The target is a CBS domain-containing protein: MLPQLEEIEKRRKSLDLSQKELAKMVGVSQSMIAKIETGRINPSYTKTKDIFDLFESLEKKRETKIGEILEGKVVGIQKNDTVSKATRIMNDTGYSQLPVFDGTRIVGSITEKTVLNQILVRKDPKQLSTVTVELIMEDAFPTVNEDTPITVISSLLQYSQAVLVTKKGHIRGIVTKADLLKFVSKH

The starting nanobody, numbered sequentially along its chain: QVQLVESGGGLVQAGGSLRLSCAASGYTFSIDAMGWFRQAPGKEREGVAAMMDDDDGALYADSVKGRFTISRDKGKNTVYLQMDSLKPEDTATYYCAARVEDPGGRYRTQWGQGTQVTVSS

The two are predicted to dock like this:
């Protein structure tokens, strides 16, 4: 038994969807969604089912927590390690970025771009073997707990190359856009 | 004096390949790193790829990763850039750079003269 049509506006809004976005997803005009929500038309049973099936699917995806899809160990580097070591780790792992630690505390980040631009134009006249990560590192990646929905992670990844995930104050994982794309492509 | 000599630039059709080389000649105490930068007209110079002396690893700009390969002949102080799957946006003057030690034990960047790479559509 399908829900009441009056629920469409409420559930659409709770999913942060515009009428235009909903219309595009179910293959109708924005005008048709507006008329349905104001009670001016009744959609077919099939179209009504399509709308509510979409809501159920999207509500389910919003419930997935980042901790459910994390894999592997966090690979990082200490602030006093050399830039040469960071390069080796990035090459061995294929990662383009690393979190930077001071002991267990996150203090920054380093990327392939950072190292590439620094190693040949660095003004400091010292040999590169003495350059530590903390001398060139950037700000730390954003941090969230493992119960954070993946939709929040996706939003943060618009502004950061990675997001760190914690459990009870300890780093549990790191997430990139590639990691989320791999999860989506499996579904 | 240390000189860096680039070779291998030229005109190539999109999808083609070129191999750049850069050899350090003249007297030097040591070289910490070698690599490639590029500059298109009206653009800022950007790093393309590099290798450090104490590491076999390579660093790449995101725009060339997977298409370009840097390699090195340590015995000749020579670095190579294999450029595959070339695109018109790769058109630029390509500069070799090396971080070299001066007689006083201080490091500085030495630049080559540049070689033109033009990728036609």

All structures and binding outcomes here are computed predictions, not measurements.

With G57F+R99V, predicted binding deteriorates sharply. In the parent (the best design so far), G57 in CDR2 only grazes target N91, while R99 in CDR3 hydrogen-bonds to the backbone of target loop residues R122, D124 and K126. The variant has no reliable pose, so contacts cannot show which swap does the damage.

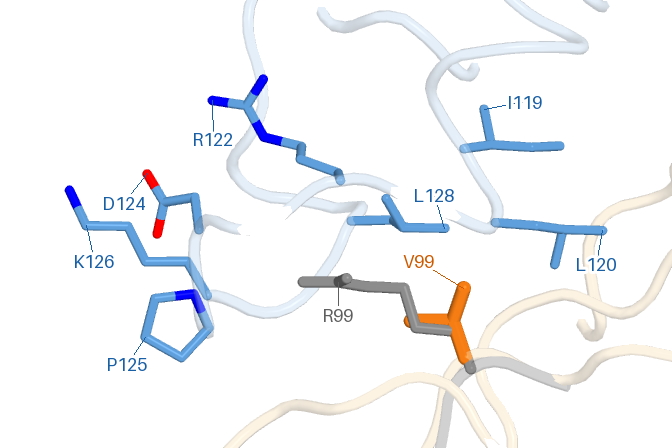
R99V laid onto the parent's pose near target R122, D124 and K126, with the old side chain gray, the new one orange and target residues blue. Only one of the repeated predictions is pictured each time, with dashes for its possible hydrogen bonds; the text follows the consensus of the predictions, so the two can differ.

Given M52V+Y107L, the model expects much weaker binding. M52 in CDR2 lies against target S84, T87, I119 and L128, but the shorter valine reaches only L128. In CDR3, L107 loses the tyrosine's backbone hydrogen bond to target P125 and its contact with Q127. Either loss could matter.

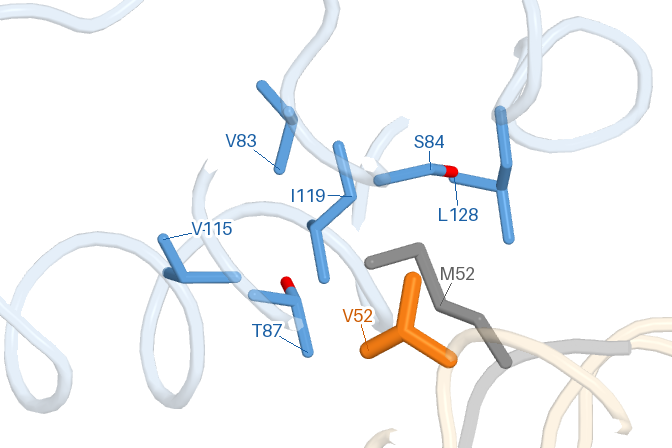
M52V among target S84, T87, I119 and L128.

R106E is predicted to make a better binder and becomes the parent. This CDR3 residue rests on target P125 before and after, so its own contacts don't explain the gain. Glutamate may suit a target loop carrying R122, K123 and K126, and binder D32 also gains a hydrogen bond to target S129.

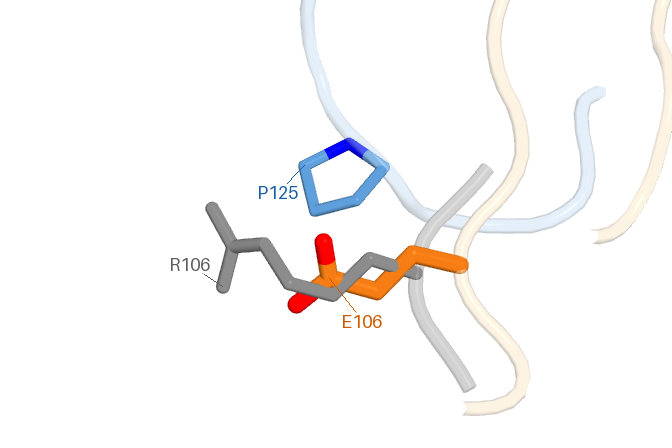
R106E beside target P125.

Following R99G+G105D, the modelled complex shows badly impaired binding. Glycine gives up R99's three backbone partners and its packing against target I119, while position 105, also in CDR3, just brushes target P125 either way. The emptied position 99 is the likelier cause.

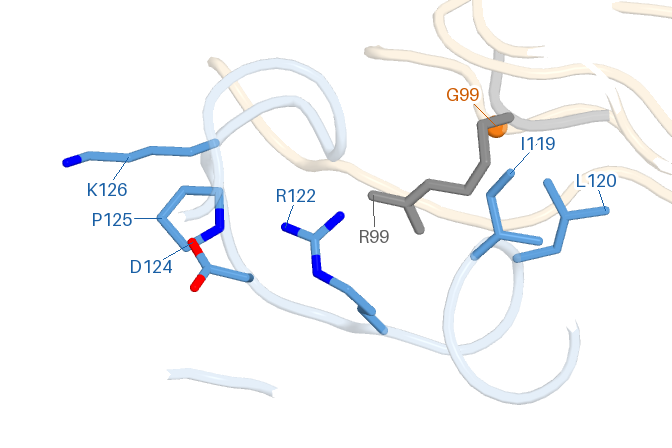
R99G near target I119, R122, D124 and K126.

With R99L, predicted binding seems to hold, and the parent stays. Leucine cannot make the arginine's hydrogen bonds either, but it settles against target L128. Those bonds therefore look dispensable, perhaps because hydrophobic packing compensates.

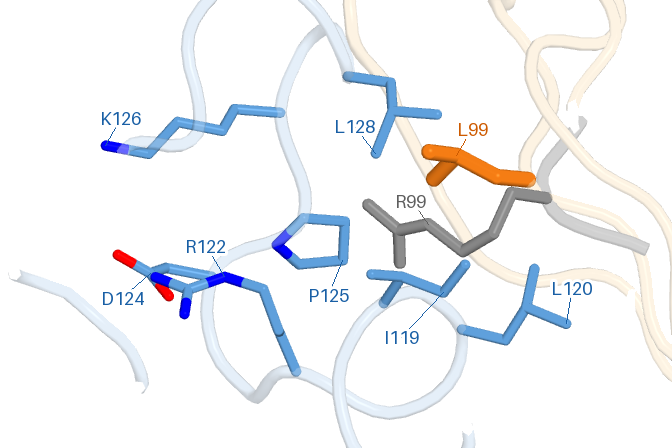
R99L near target I119, R122 and L128.

Given A58K+L59H+Y107Q, expected binding is greatly diminished, and the pose shifts. In CDR2, K58 loses the backbone hydrogen bond to target N91. L59 covers target T87, E112, V115 and L116, whereas histidine hydrogen-bonds to T87 but leaves E112 and L116, plausibly a poor trade on a partly hydrophobic patch. Q107 keeps the backbone bond to target P125.

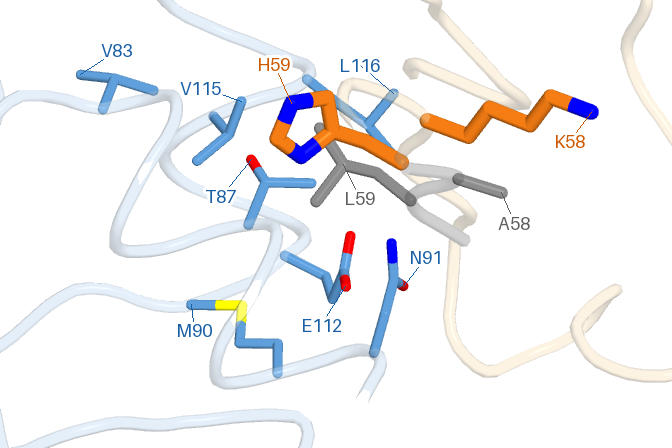
L59H and A58K near target T87, N91, E112, V115 and L116.

D32T+A58I comes out as a far worse binder in the prediction. D32 in CDR1 hydrogen-bonds to target S129 and the L128 backbone, while threonine makes no lasting contact. I58, like the lysine before it, loses the bond to target N91, hinting that larger side chains displace the backbone here.

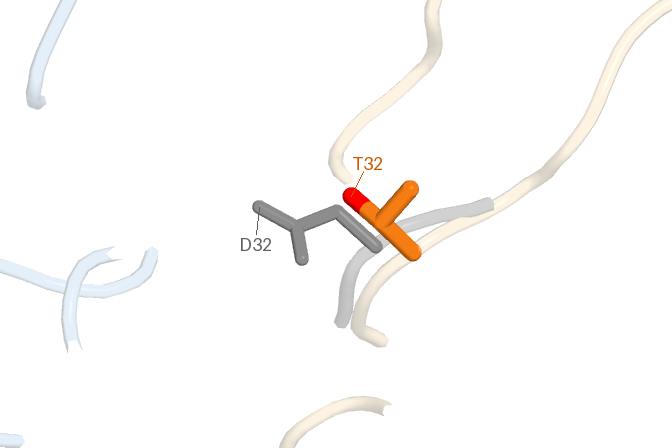
D32T, with the parent laid onto the variant's pose and no target residue close enough to draw.

Following R108S, computed binding is about unchanged, and the swap is not kept. Neither side chain at this CDR3 position touches the target consistently, which fits a neutral result.

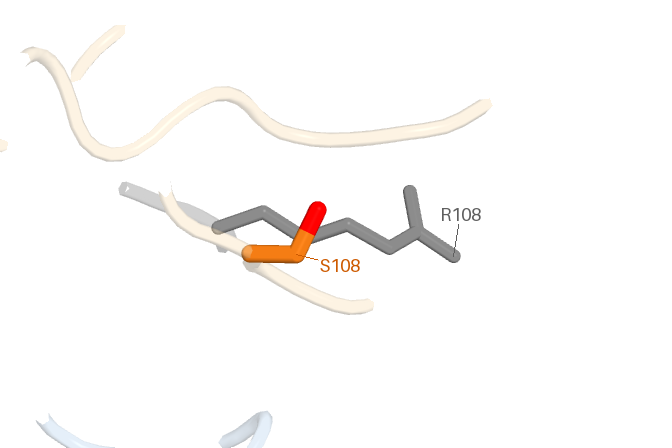
R108S, with no target residue close enough to draw.

With R99E+Y107I, the modelled association weakens. E99 trades the arginine's hydrogen bonds for a salt bridge with target R122 and a bond to the L128 backbone. I107 merely skims the loop, losing the tyrosine's packing and its backbone bond to target P125. An attractive new charge pair does not guarantee a net gain.

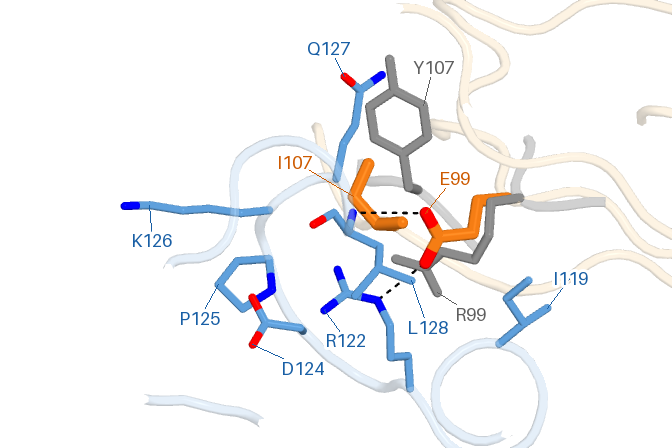
R99E and Y107I along the target stretch from R122 to L128.

Given G57R+R99Y+Y107R, the model expects a steep drop in binding. R57 reaches target R88, putting two positive charges together. Y99 lies against target R122 and L128 but keeps only D124 as a backbone partner, and R107 brings another positive charge against target K126. Repulsion is a reasonable suspect, though no swap is isolated.

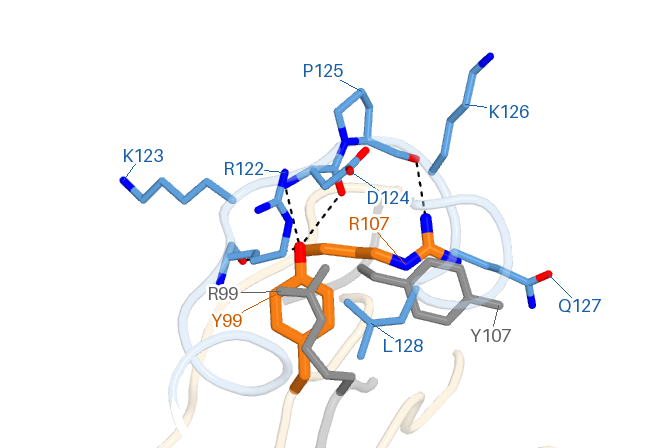
R99Y and Y107R near target R122, D124, K126 and L128.

D32Y+G57N+R99K is predicted to bind far worse. Y32 touches target Q127 but forfeits the aspartate's hydrogen bonds. K99 bonds to the target backbone at I119 and R122, letting go of D124 and K126. N57 adds a hydrogen bond to target T87, while neighbouring binder A58 loses its bond to target N91.

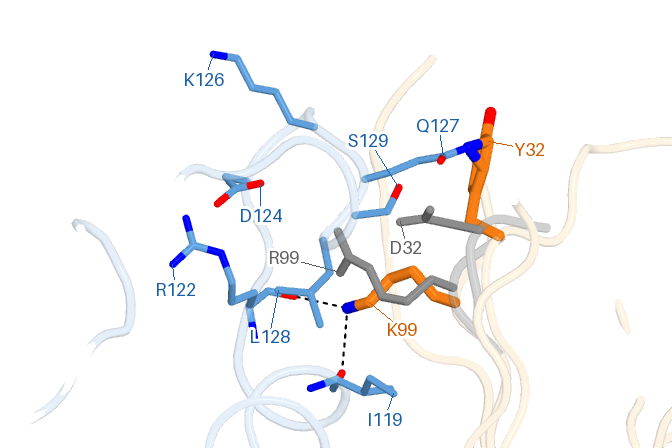
R99K and D32Y near target I119, R122, Q127 and S129.

Following D32N+D55S, the complex shows weaker predicted binding. N32 keeps the hydrogen bond to the target L128 backbone but drops the one to S129, and S55 in CDR2 loses the salt bridge with target R88. Both swaps remove a negative charge, and either could be responsible.

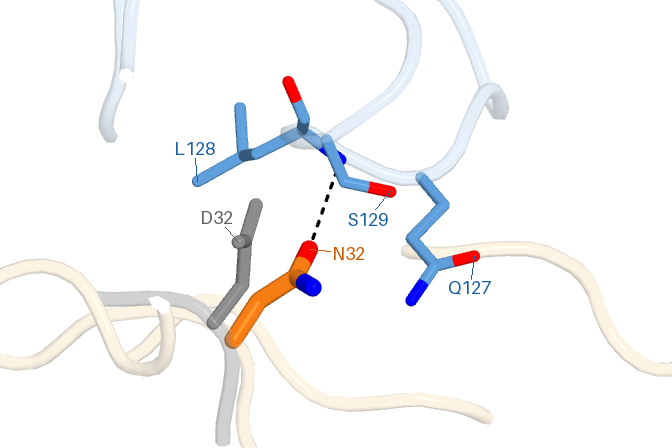
D32N beside target Q127, L128 and S129.

With G57L+Y107W, predicted binding improves, and both swaps join R106E in the parent. Where glycine offers almost nothing, leucine lies across target T87, R88 and N91 without adding charge. W107 preserves the backbone bond to target P125 and packs against that proline as well as K126 and Q127. Fuller coverage at either site could explain the gain.

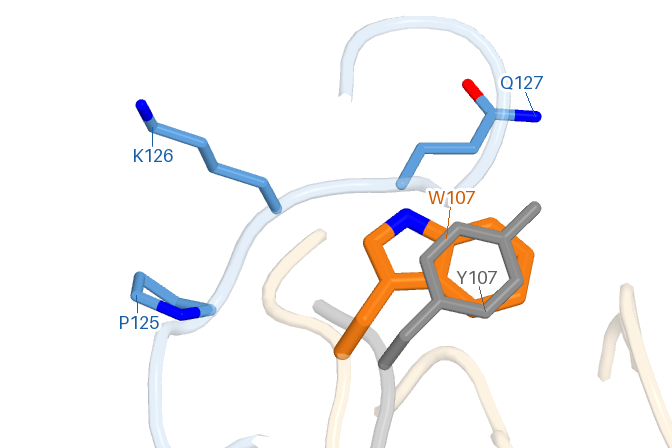
Y107W against target P125, K126 and Q127.

Given M52W+R99L+R108S, the model expects better binding, and all three carry forward. W52 keeps target T87 and L128, exchanges S84 and I119 for V83, V115 and S129, and hydrogen-bonds to T87. L99 replaces hydrogen bonds with packing against target R122 and L128, and S108 now meets target K123. Those two swaps are each neutral on an earlier parent, which points toward the tryptophan without proving it.

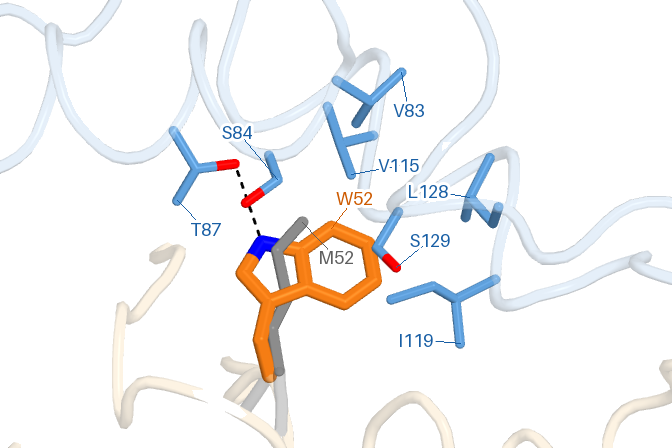
M52W among target V83, T87, V115, L128 and S129.

T109K reads as a worse binder in the model. The parent's T109 in CDR3 hydrogen-bonds to the target backbone at I119 and pairs backbone to backbone with R122. Lysine replaces both with a bond to the target L120 backbone, so it may be too long to hold that close arrangement.

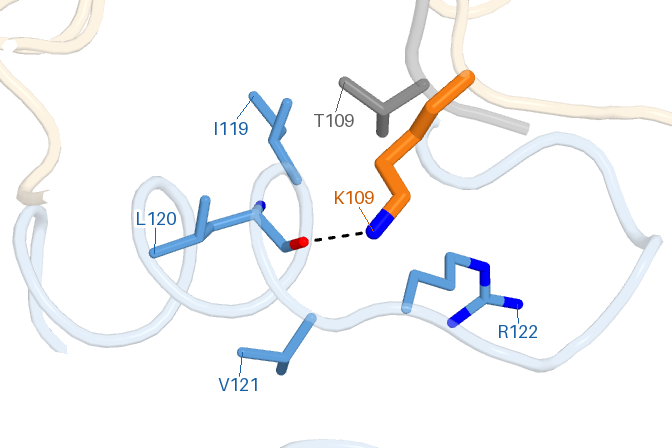
T109K near target I119, L120, V121 and R122.

Following D32S, computed binding is impaired. Serine still touches target Q127 but loses the hydrogen bonds to Q127, S129 and the backbone of L128 and S129. This isolates position 32 and suggests that the carboxylate's reach and ability to accept several hydrogen bonds matter, consistent with the threonine, tyrosine and asparagine variants.

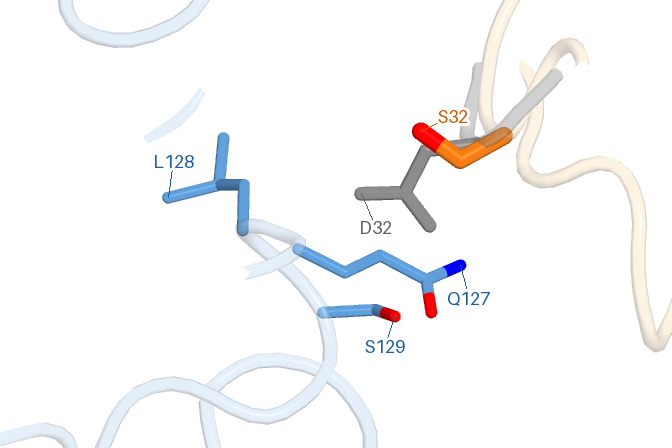
D32S beside target Q127, L128 and S129.

With L57W+L59I, the predicted association deteriorates. W57 gives up target T87 for D92, and binder D55 loses its salt bridge with target R88. I59 touches the same residues as leucine, so bulk at 57 is the more visible suspect, though isoleucine's different branching may contribute.

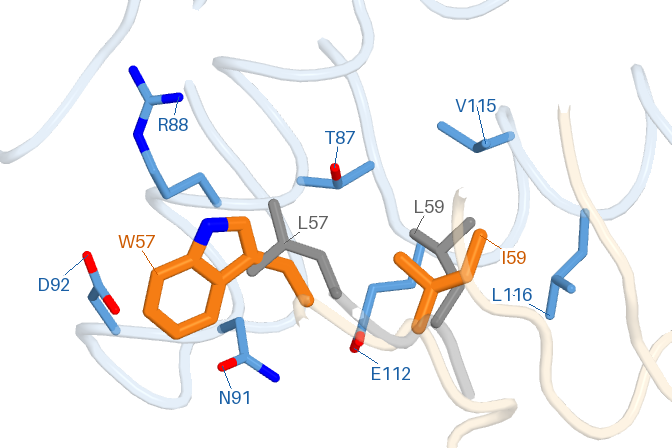
L59I and L57W near target T87, R88, D92, E112 and L116.

The best design is the start plus M52W+G57L+R99L+R106E+Y107W+R108S, and it is predicted to bind far better than the starting nanobody: QVQLVESGGGLVQAGGSLRLSCAASGYTFSIDAMGWFRQAPGKEREGVAAMWDDDDLALYADSVKGRFTISRDKGKNTVYLQMDSLKPEDTATYYCAALVEDPGGEWSTQWGQGTQVTVSS

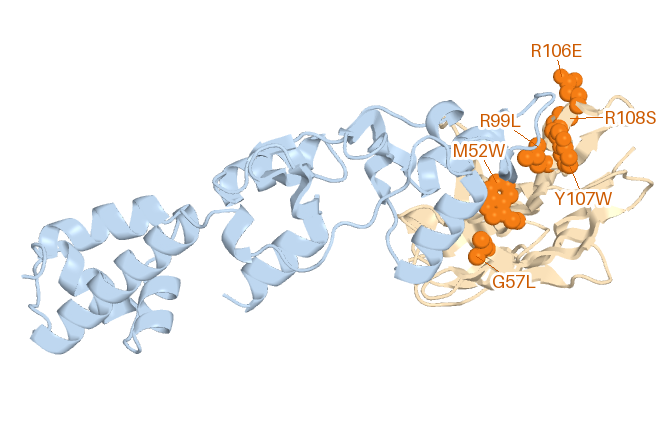
The whole final complex, target pale blue and binder pale orange, with side chains that differ from the start as orange spheres.

Against the target's helices, the predictions favor a largely hydrophobic CDR2: tryptophan at 52 among target V83, T87, V115 and L128, and leucines at 57 and 59. Beside them, a small A58 keeps its backbone bond to target N91, and D55 pairs with target R88. The untouched framework also contributes, with F37, R45 and W111 on target L120, and Y60 and K65 engaging target E112.

Along the target stretch from R122 to S129, they favor aspartate at binder position 32, glutamate over arginine at 106, a large aromatic at 107 and threonine over lysine at 109. Position 99 accepts either arginine's hydrogen bonds or leucine's packing.

The clearest things to avoid are removing the D32 carboxylate and putting lysine at 109. On the less certain evidence of combined swaps, the predictions also disfavor shrinking 52, emptying 99, enlarging 58, placing histidine at 59, and putting an aromatic or a positive charge at 57.